Sequence variants of a minibinder against a Rathayibacter ROK family protein

Target, a ROK family protein from Rathayibacter, or possibly one domain of it: MAYGSSGSADPASRTRSREPEVLPRHPLPDGASVTQPQDGLLPRFAVGVDIGGTSIKASLVDVTTGERAARRFAVANPLGKEPEDFAAAIAGIVRDVSPIAGTPVGVGFPGIVRGGVVRQTTHVSQRWVDLDAQALLSEATGVDVVVVNDADAAGVAEREFGAMRGRDGLCLLTTLGTGIGTAIVYDGVVLPNSELGHVHIDGPDFEPRVGFSAVRREGITLEEWAGRLSVYYRHLEMLLSPQLFVIGGAAAHVFDEFARFLDIGTEIVPARFGNDAGFTGAAMVAVSPDRLAPWYRSTSGARLDPGAPAIAD

Starting binder, 67 residues: SEDEVDNEFEPIFEELQAKINAKSAAKGQKPNAKVVIEFVKKGEVPIFYLYIRWNDGRIELIRKAER

Folding the sequences together gives this model.
Amino acid sequence: MAYGSSGSADPASRTRSREPEVLPRHPLPDGASVTQPQDGLLPRFAVGVDIGGTSIKASLVDVTTGERAARRFAVANPLGKEPEDFAAAIAGIVRDVSPIAGTPVGVGFPGIVRGGVVRQTTHVSQRWVDLDAQALLSEATGVDVVVVNDADAAGVAEREFGAMRGRDGLCLLTTLGTGIGTAIVYDGVVLPNSELGHVHIDGPDFEPRVGFSAVRREGITLEEWAGRLSVYYRHLEMLLSPQLFVIGGAAAHVFDEFARFLDIGTEIVPARFGNDAGFTGAAMVAVSPDRLAPWYRSTSGARLDPGAPAIAD
Amino acid sequence: SEDEVDNEFEPIFEELQAKINAKSAAKGQKPNAKVVIEFVKKGEVPIFYLYIRWNDGRIELIRKAER
């Protein structure tokens, strides 16, 4: 008995499916070169993992082009968002994404990460703070995992193959969704772990009024929202004098609908990579961490056991 | 665009996973299924699947989209 999609109220029907309605276990593309180079050449392919607010996304990425290598998966964040549950989930999704043993893995993490150690997060369990995420995830996946901030990973993608490619000087990525993520890129070098979404303009934290979710939550027009966004960007112009703004996140999808209402002096363009930016940049970092994310190198003083008390550096 | 399909699927994905989690939690158990969004290309045609993967290996398709 085949299941219906949304009309089935019978739990027993769901447990007794006898027909293959879905063929989600597609093989890797036939004829696709998913083999790695040999003999001292850098890997061509890496797994990028993006830990978002609600889901984990992962894909095999061709780091020479920035394109997905066929399959991408998304699964929900584990309940409680605890480190050990994330380690298991990430090990699972990495196996789903790439059958090639030893493929490098990069992870974009929703928080401040230095030397692979989480220093701050507001989106997952506080048990992550001061934990060596690279050590935890490397053990769970069986490969050396590089962990960087999620917005910085997106910045790497845009710098290498997107809107920042070939751009000199200061470029600033802002990812405008529920909140605001930022990546600062100067002459192709990422300044890690910026949190410019938390600037205070005229009093309290301005982020809730400028995040793209404000449009639906408050029922304002894109023109009204663009007015708020202009105030935010003019403040960043005053502080940093960037040569380019790049808009990512959900707002990038409607860029052409609101861009004409922006009252700013700096060139602004939409990001290239959309929802793929985080895992795409993470995959690139995994292959070339010394060039793209040199702050990935671990330091002493990190907590190595999720159950141990946090220790200061 | 592919992001449009992703963004359409995401609320459904979240609601389904929350229901699975709540049902298992009411029984004092870990979740017995994961909701998955899978993107594949057949040739140059992108295909998105939204499905439930049960711990016993069963697959239940919820949505399919092509772009």

The binder meets the target mainly through its first helix and first strand. The helix runs from target His253, Gly274 and Asn275 past Thr54 to Ala76, while the strand pairs with the target backbone at Arg72 and Ala74. All structures and mutation effects are inferred from computational predictions, and none is measured. Each design adds one binder mutation to the incumbent, the best design so far.

Design 1. Glu38 to Leu changes a first-strand residue that rests against target Phe73. The predicted affinity trails that of the incumbent. Leu38 keeps the Phe73 contact and adds target Arg71, but an uncharged side chain may suit that basic neighbour less well than glutamate does.

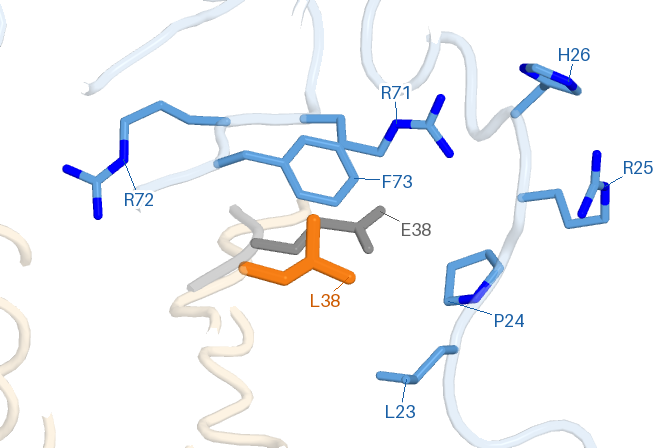
Glu38 to Leu near target Arg71 and Phe73, with the old side chain gray, the new one orange and target residues blue. Throughout, dashed lines are the polar contacts of just the one model drawn; some don't hold up in repeat predictions, and the text doesn't count them.

Design 2. Asp6 to Ser replaces a first-helix residue that forms a salt bridge with target Arg72 and a hydrogen bond with target Asn275. Given this mutation, binding is expected to be greatly diminished. Ser6 only grazes Arg72, and binder Phe39 leaves target Arg68. Serine probably lacks both the charge and the reach to stand in for aspartate.

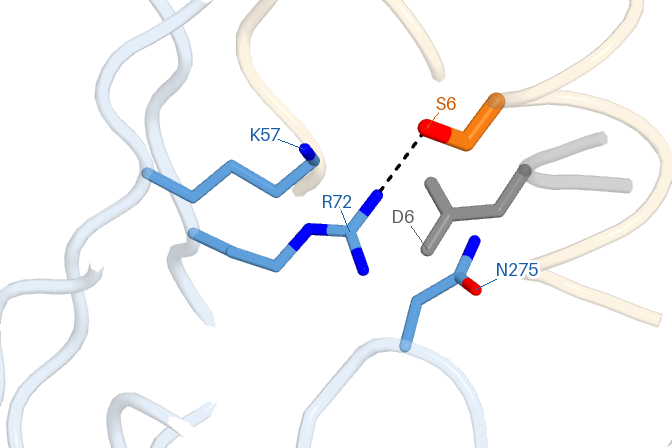
Asp6 to Ser, with target Lys57, Arg72 and Asn275.

Design 3. Phe39 to Ile alters a first-strand residue that lies against target Arg68 and Arg72 and pairs with the Arg72 backbone. Predicted binding improves greatly, and this design becomes the incumbent. Ile39 retains the packing and backbone hydrogen bond at Arg72 but no longer touches Arg68, while binder Glu38 gains contact with target Arg71. Isoleucine branches at its beta carbon, which favors strand geometry and may help the paired strands settle together.

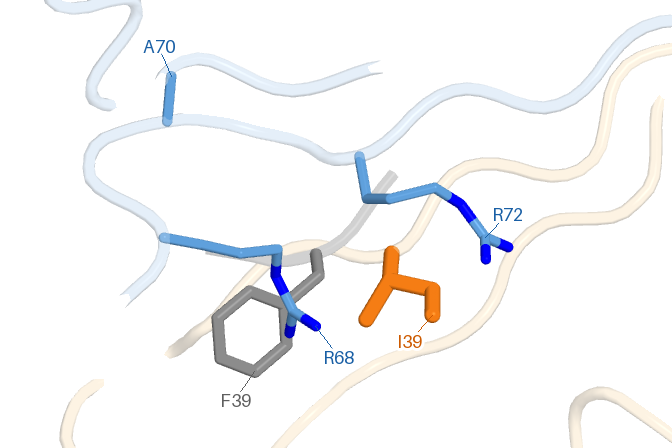
Phe39 to Ile, with target Arg68, Ala70 and Arg72.

Design 4. Asn21 to Met changes a helix residue that only brushes target Leu79. The computed affinity falls far below that of the incumbent. Met21 packs against Leu79 and binder Val36 meets target Val75, but binder Phe13 loses target Ala74 and binder Glu38 loses target Arg71. Accommodating the longer side chain may cost better contacts elsewhere.

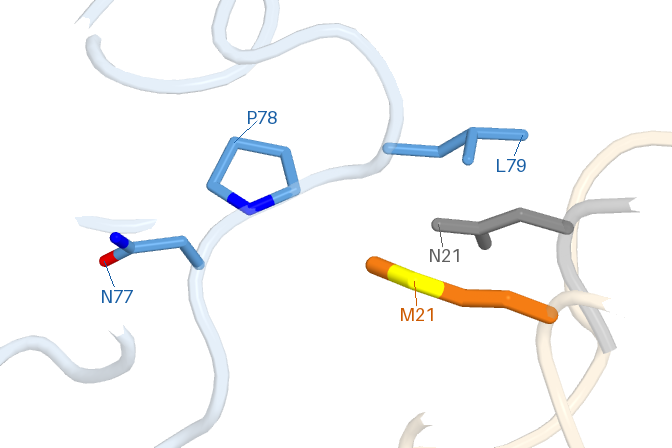
Asn21 to Met, with target Asn77, Pro78 and Leu79.

Design 5. Asp3 to Ala shortens a residue near the start of the helix that sits against target His253, Gly274 and Asn275 and hydrogen bonds to the Asn275 backbone. With alanine here, much weaker binding is expected. Ala3 touches only His253, and binder Asn7 also loses its hydrogen bond to Asn275. The aspartate appears to hold this end of the helix against the target loop.

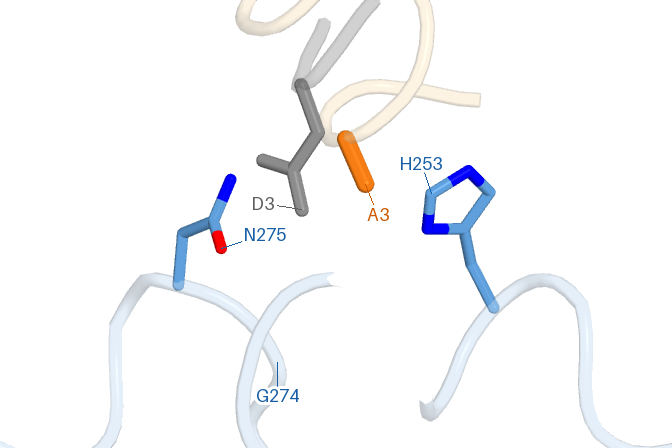
Asp3 to Ala, with target His253, Gly274 and Asn275.

Design 6. Gln17 to Trp enlarges a helix residue in contact with target Ala76. Predicted binding holds roughly level, and the incumbent stays. Trp17 keeps Ala76 and hydrogen bonds to the backbone of target Asn77, while binder Lys34, Val35 and Val36 gain contacts along target Val75 and Ala76. These gains may be offset as binder Phe13 leaves target Ala74 and binder Glu14 loses its hydrogen bond to target Thr54.

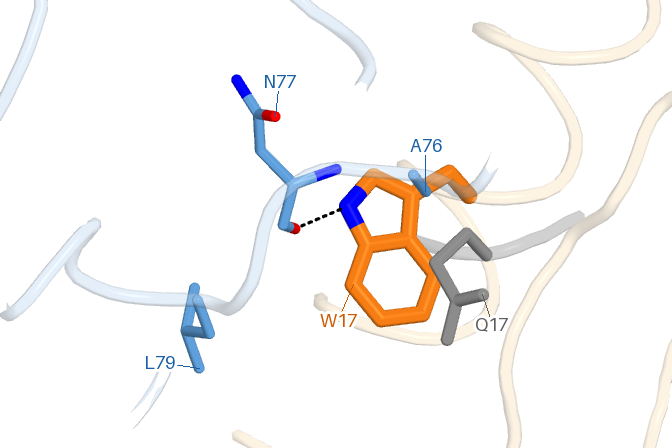
Gln17 to Trp, with target Ala76, Asn77 and Leu79.

Design 7. Lys30 to Arg changes a loop residue with no consistent target contact. The modelled affinity about equals that of the incumbent, so the mutation is not kept. Arg30 forms a salt bridge with target Asp85, but an ion pair made from a loop may barely repay the cost of ordering and desolvating its partners.

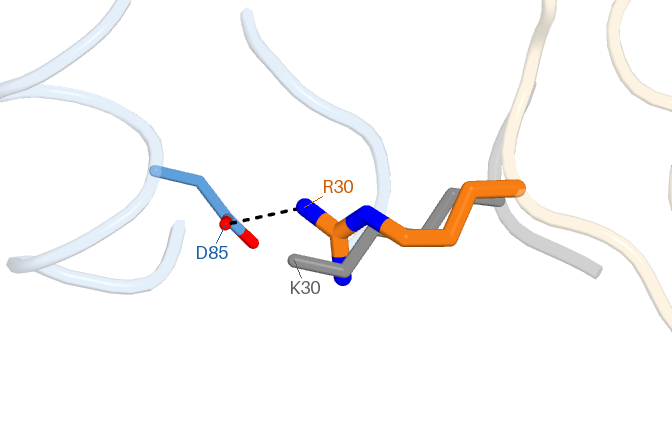
Lys30 to Arg, with target Asp85.

Design 8. Phe13 to Thr replaces a mid-helix ring that lies across target Ser55, Ala74, Val75 and Ala76. Given threonine, binding is expected to be sharply diminished. No reliable pose emerges, so the new contacts cannot be described. A small polar side chain presumably cannot cover this largely nonpolar patch.

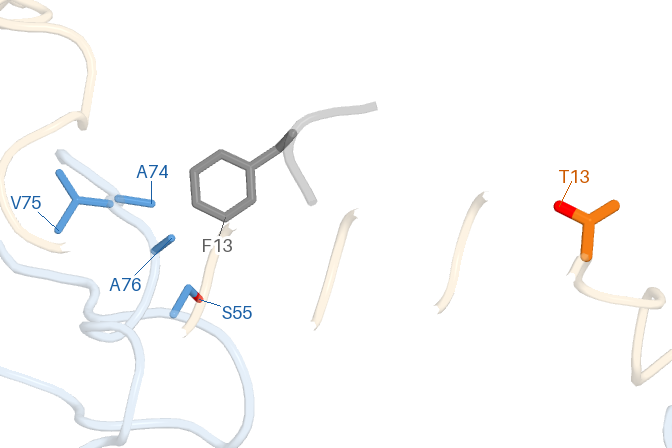
Phe13 to Thr, laid onto the earlier design's pose, with target Ser55, Ala74, Val75 and Ala76.

Design 9. Asp6 to Asn puts an amide in place of the carboxylate that engages target Arg72 and Asn275. Predicted binding worsens greatly. Asn6 hydrogen bonds to Arg72, but the salt bridge and its bond to Asn275 are gone, and binder Asp3 slips off target Gly274. Because size hardly changes, the lost charge is the likely cause.

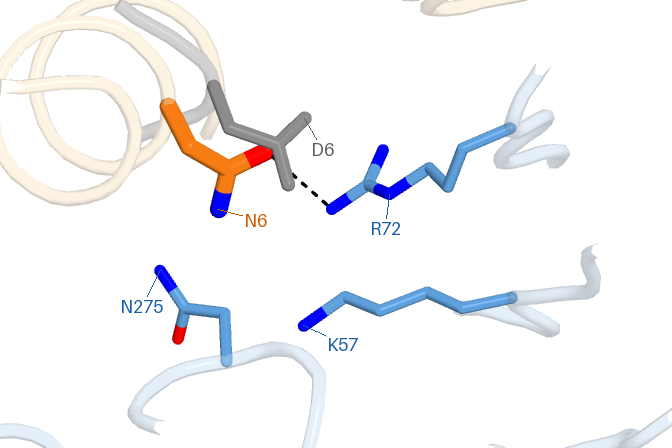
Asp6 to Asn, with target Lys57, Arg72 and Asn275.

Design 10. Asp3 to His places a ring at the position that meets target His253, Gly274 and Asn275. The predicted affinity lags far behind that of the incumbent. His3 retains only His253. Binder Asp6 and Asn7 lose their hydrogen bonds to target Asn275, as does binder Glu14 to target Thr54, suggesting that the disturbance spreads along the helix.

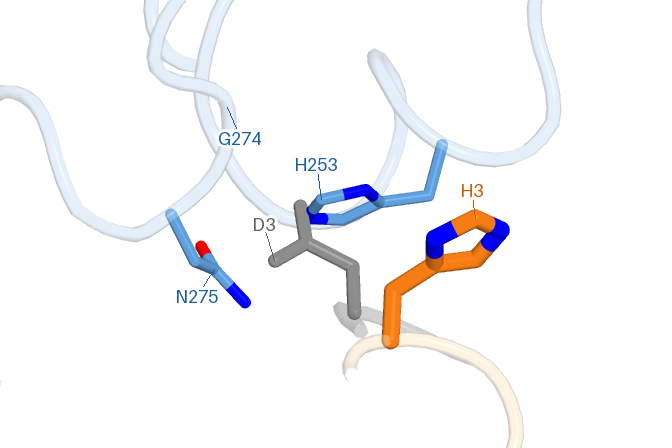
Asp3 to His, with target His253, Gly274 and Asn275.

Design 11. Asp3 to Ile sets a nonpolar side chain where aspartate bonds to the backbone of target Asn275. With this change, binding is expected to be far weaker. Ile3 contacts only target His253, and binder Asn7 again loses its bond to Asn275. Small, aromatic and branched replacements share these losses, which points to a need for aspartate's compact hydrogen-bonding group.

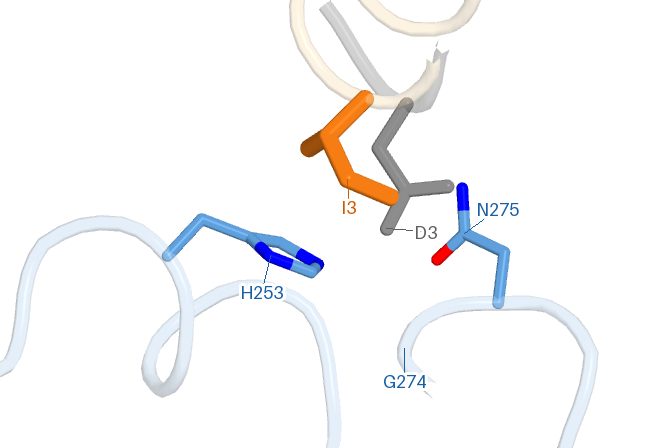
Asp3 to Ile, with target His253, Gly274 and Asn275.

Design 12. Asp6 to Tyr exchanges the acidic partner of target Arg72 and Asn275 for an aromatic residue. Computed binding worsens. Tyr6 hydrogen bonds to target Ser55 and lies against target Lys57, Arg72 and Ala74. These contacts may partly compensate for the missing salt bridge, since the penalty is smaller than with serine or asparagine.

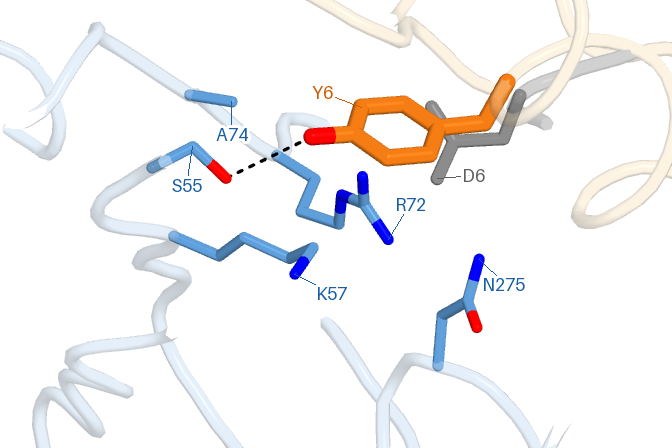
Asp6 to Tyr, with target Ser55, Lys57, Arg72, Ala74 and Asn275.

Design 13. Arg67 to Val changes the binder's last residue, which has no persistent contact with the target. The predicted affinity exceeds that of the incumbent, and Val67 is carried forward alongside Ile39. The pose shifts, but valine likewise finds no steady partner, so the contacts do not explain the gain.

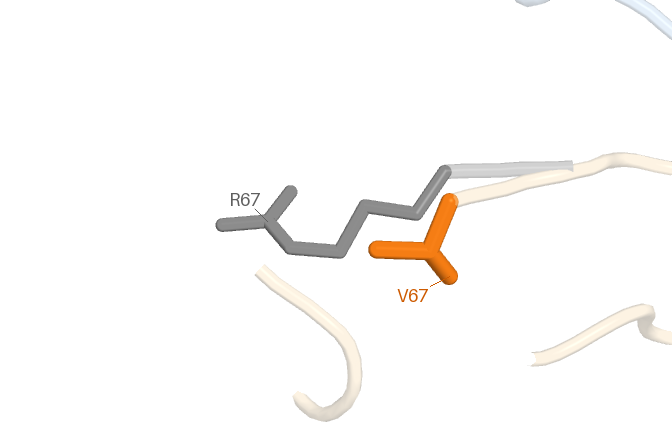
Arg67 to Val, with the old binder laid onto the new pose and no target residue close enough to draw.

Design 14. Glu2 to Tyr replaces a helix residue that forms a salt bridge with target Arg68 and lies near the like charge of target Asp276. Given tyrosine, greatly reduced binding is expected. Tyr2 packs against Asp276 and hydrogen bonds to it, and binder Asp6 gains a salt bridge with target Lys57. The lost pairing with Arg68 seems to outweigh these additions.

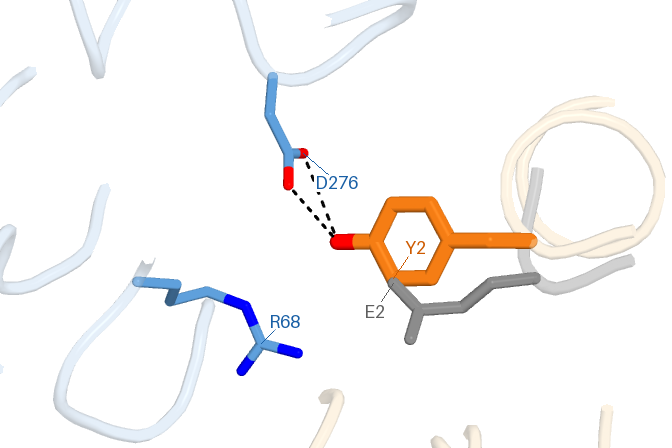
Glu2 to Tyr, with target Arg68 and Asp276.

Design 15. Ile39 to Met alters the strand residue that packs against target Arg72 and pairs with its backbone. Modelled binding worsens sharply. Met39 preserves those interactions and also reaches target Arg68, as phenylalanine does. Both longer residues fare far worse than isoleucine, consistent with a preference for a compact, beta-branched side chain.

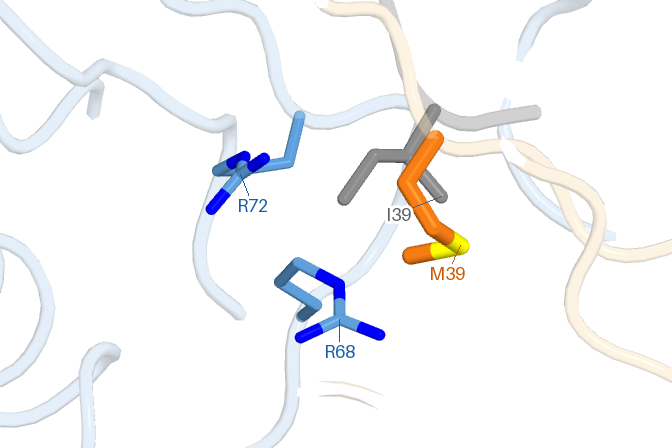
Ile39 to Met, with target Arg68 and Arg72.

Design 16. Glu10 to Leu changes a helix residue that hydrogen bonds to target Thr54. The computed affinity falls short of the incumbent's. Leu10 makes only glancing contact with Thr54, and its side chain cannot hydrogen bond, which probably accounts for the decline.

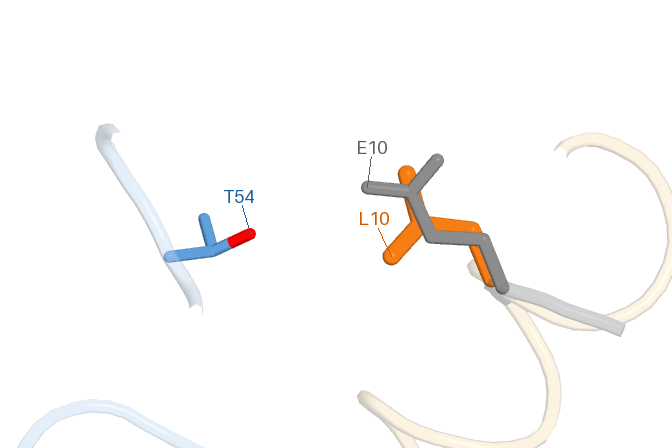
Glu10 to Leu, with target Thr54.

Design 17. Glu38 to Phe replaces a residue that, in the incumbent, rests against target Arg71 and Phe73 and forms a salt bridge with Arg71. With the ring in place, binding is expected to be much diminished. Phe38 touches the same residues without the salt bridge, and binder Glu10 loses its hydrogen bond to target Thr54. As with leucine, nonpolar packing seems a poor substitute for an acid near Arg71.

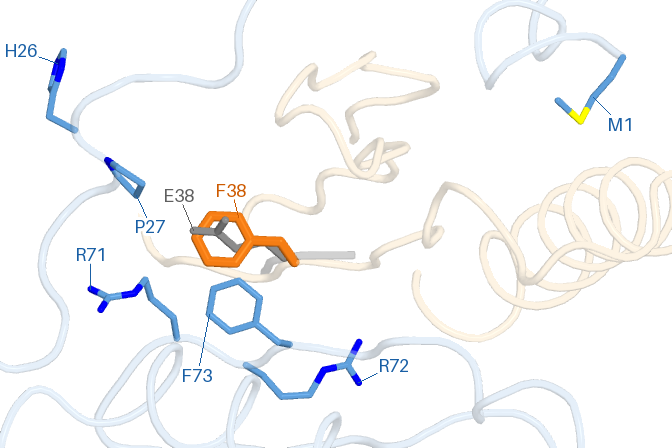
Glu38 to Phe, with target His26, Arg71, Arg72 and Phe73.

The best design overall is design 13, which carries Phe39 to Ile and Arg67 to Val. It is predicted to bind far better than the starting binder, and its interface is modelled with confidence.

Final sequence: SEDEVDNEFEPIFEELQAKINAKSAAKGQKPNAKVVIEIVKKGEVPIFYLYIRWNDGRIELIRKAEV

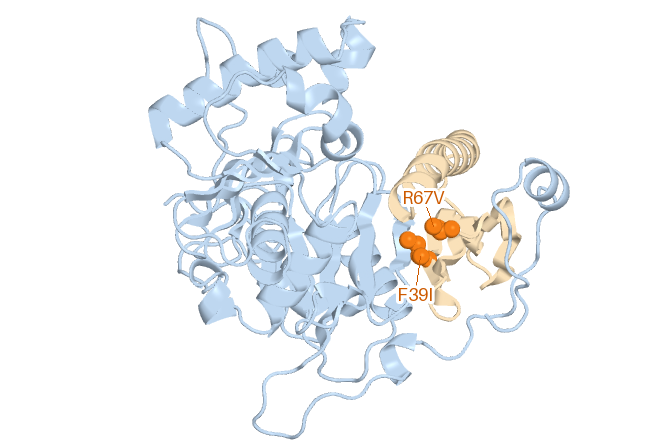
The whole final complex, with the target pale blue, the binder pale orange and the side chains that differ from the start, Ile39 and Val67, as orange spheres.

Against this target, the predictions favor an acidic helix face followed by a large nonpolar residue. Binder Glu2 and Asp6 pair with target Arg68 and Arg72 respectively, binder Asp3 fits the target loop at Gly274 and Asn275, and binder Glu10 hydrogen bonds to target Thr54. Binder Phe13 covers the target strand from Ala74 to Ala76, although only threonine is tested in its place. On the binder strand, the predictions favor glutamate at position 38, beside target Arg71, and compact, beta-branched isoleucine at position 39, against target Arg72. They also prefer valine to arginine at binder position 67, for no evident structural reason.

The changes to avoid are neutralizing those acids, trading Phe13 for a small polar residue, lengthening the side chain at position 39 and placing methionine at position 21. Tryptophan at binder position 17 and arginine at 30 are tolerated without clear benefit. A new contact alone is a poor guide to predicted affinity here, because single mutations shift the pose and can cost hydrogen bonds and packing elsewhere.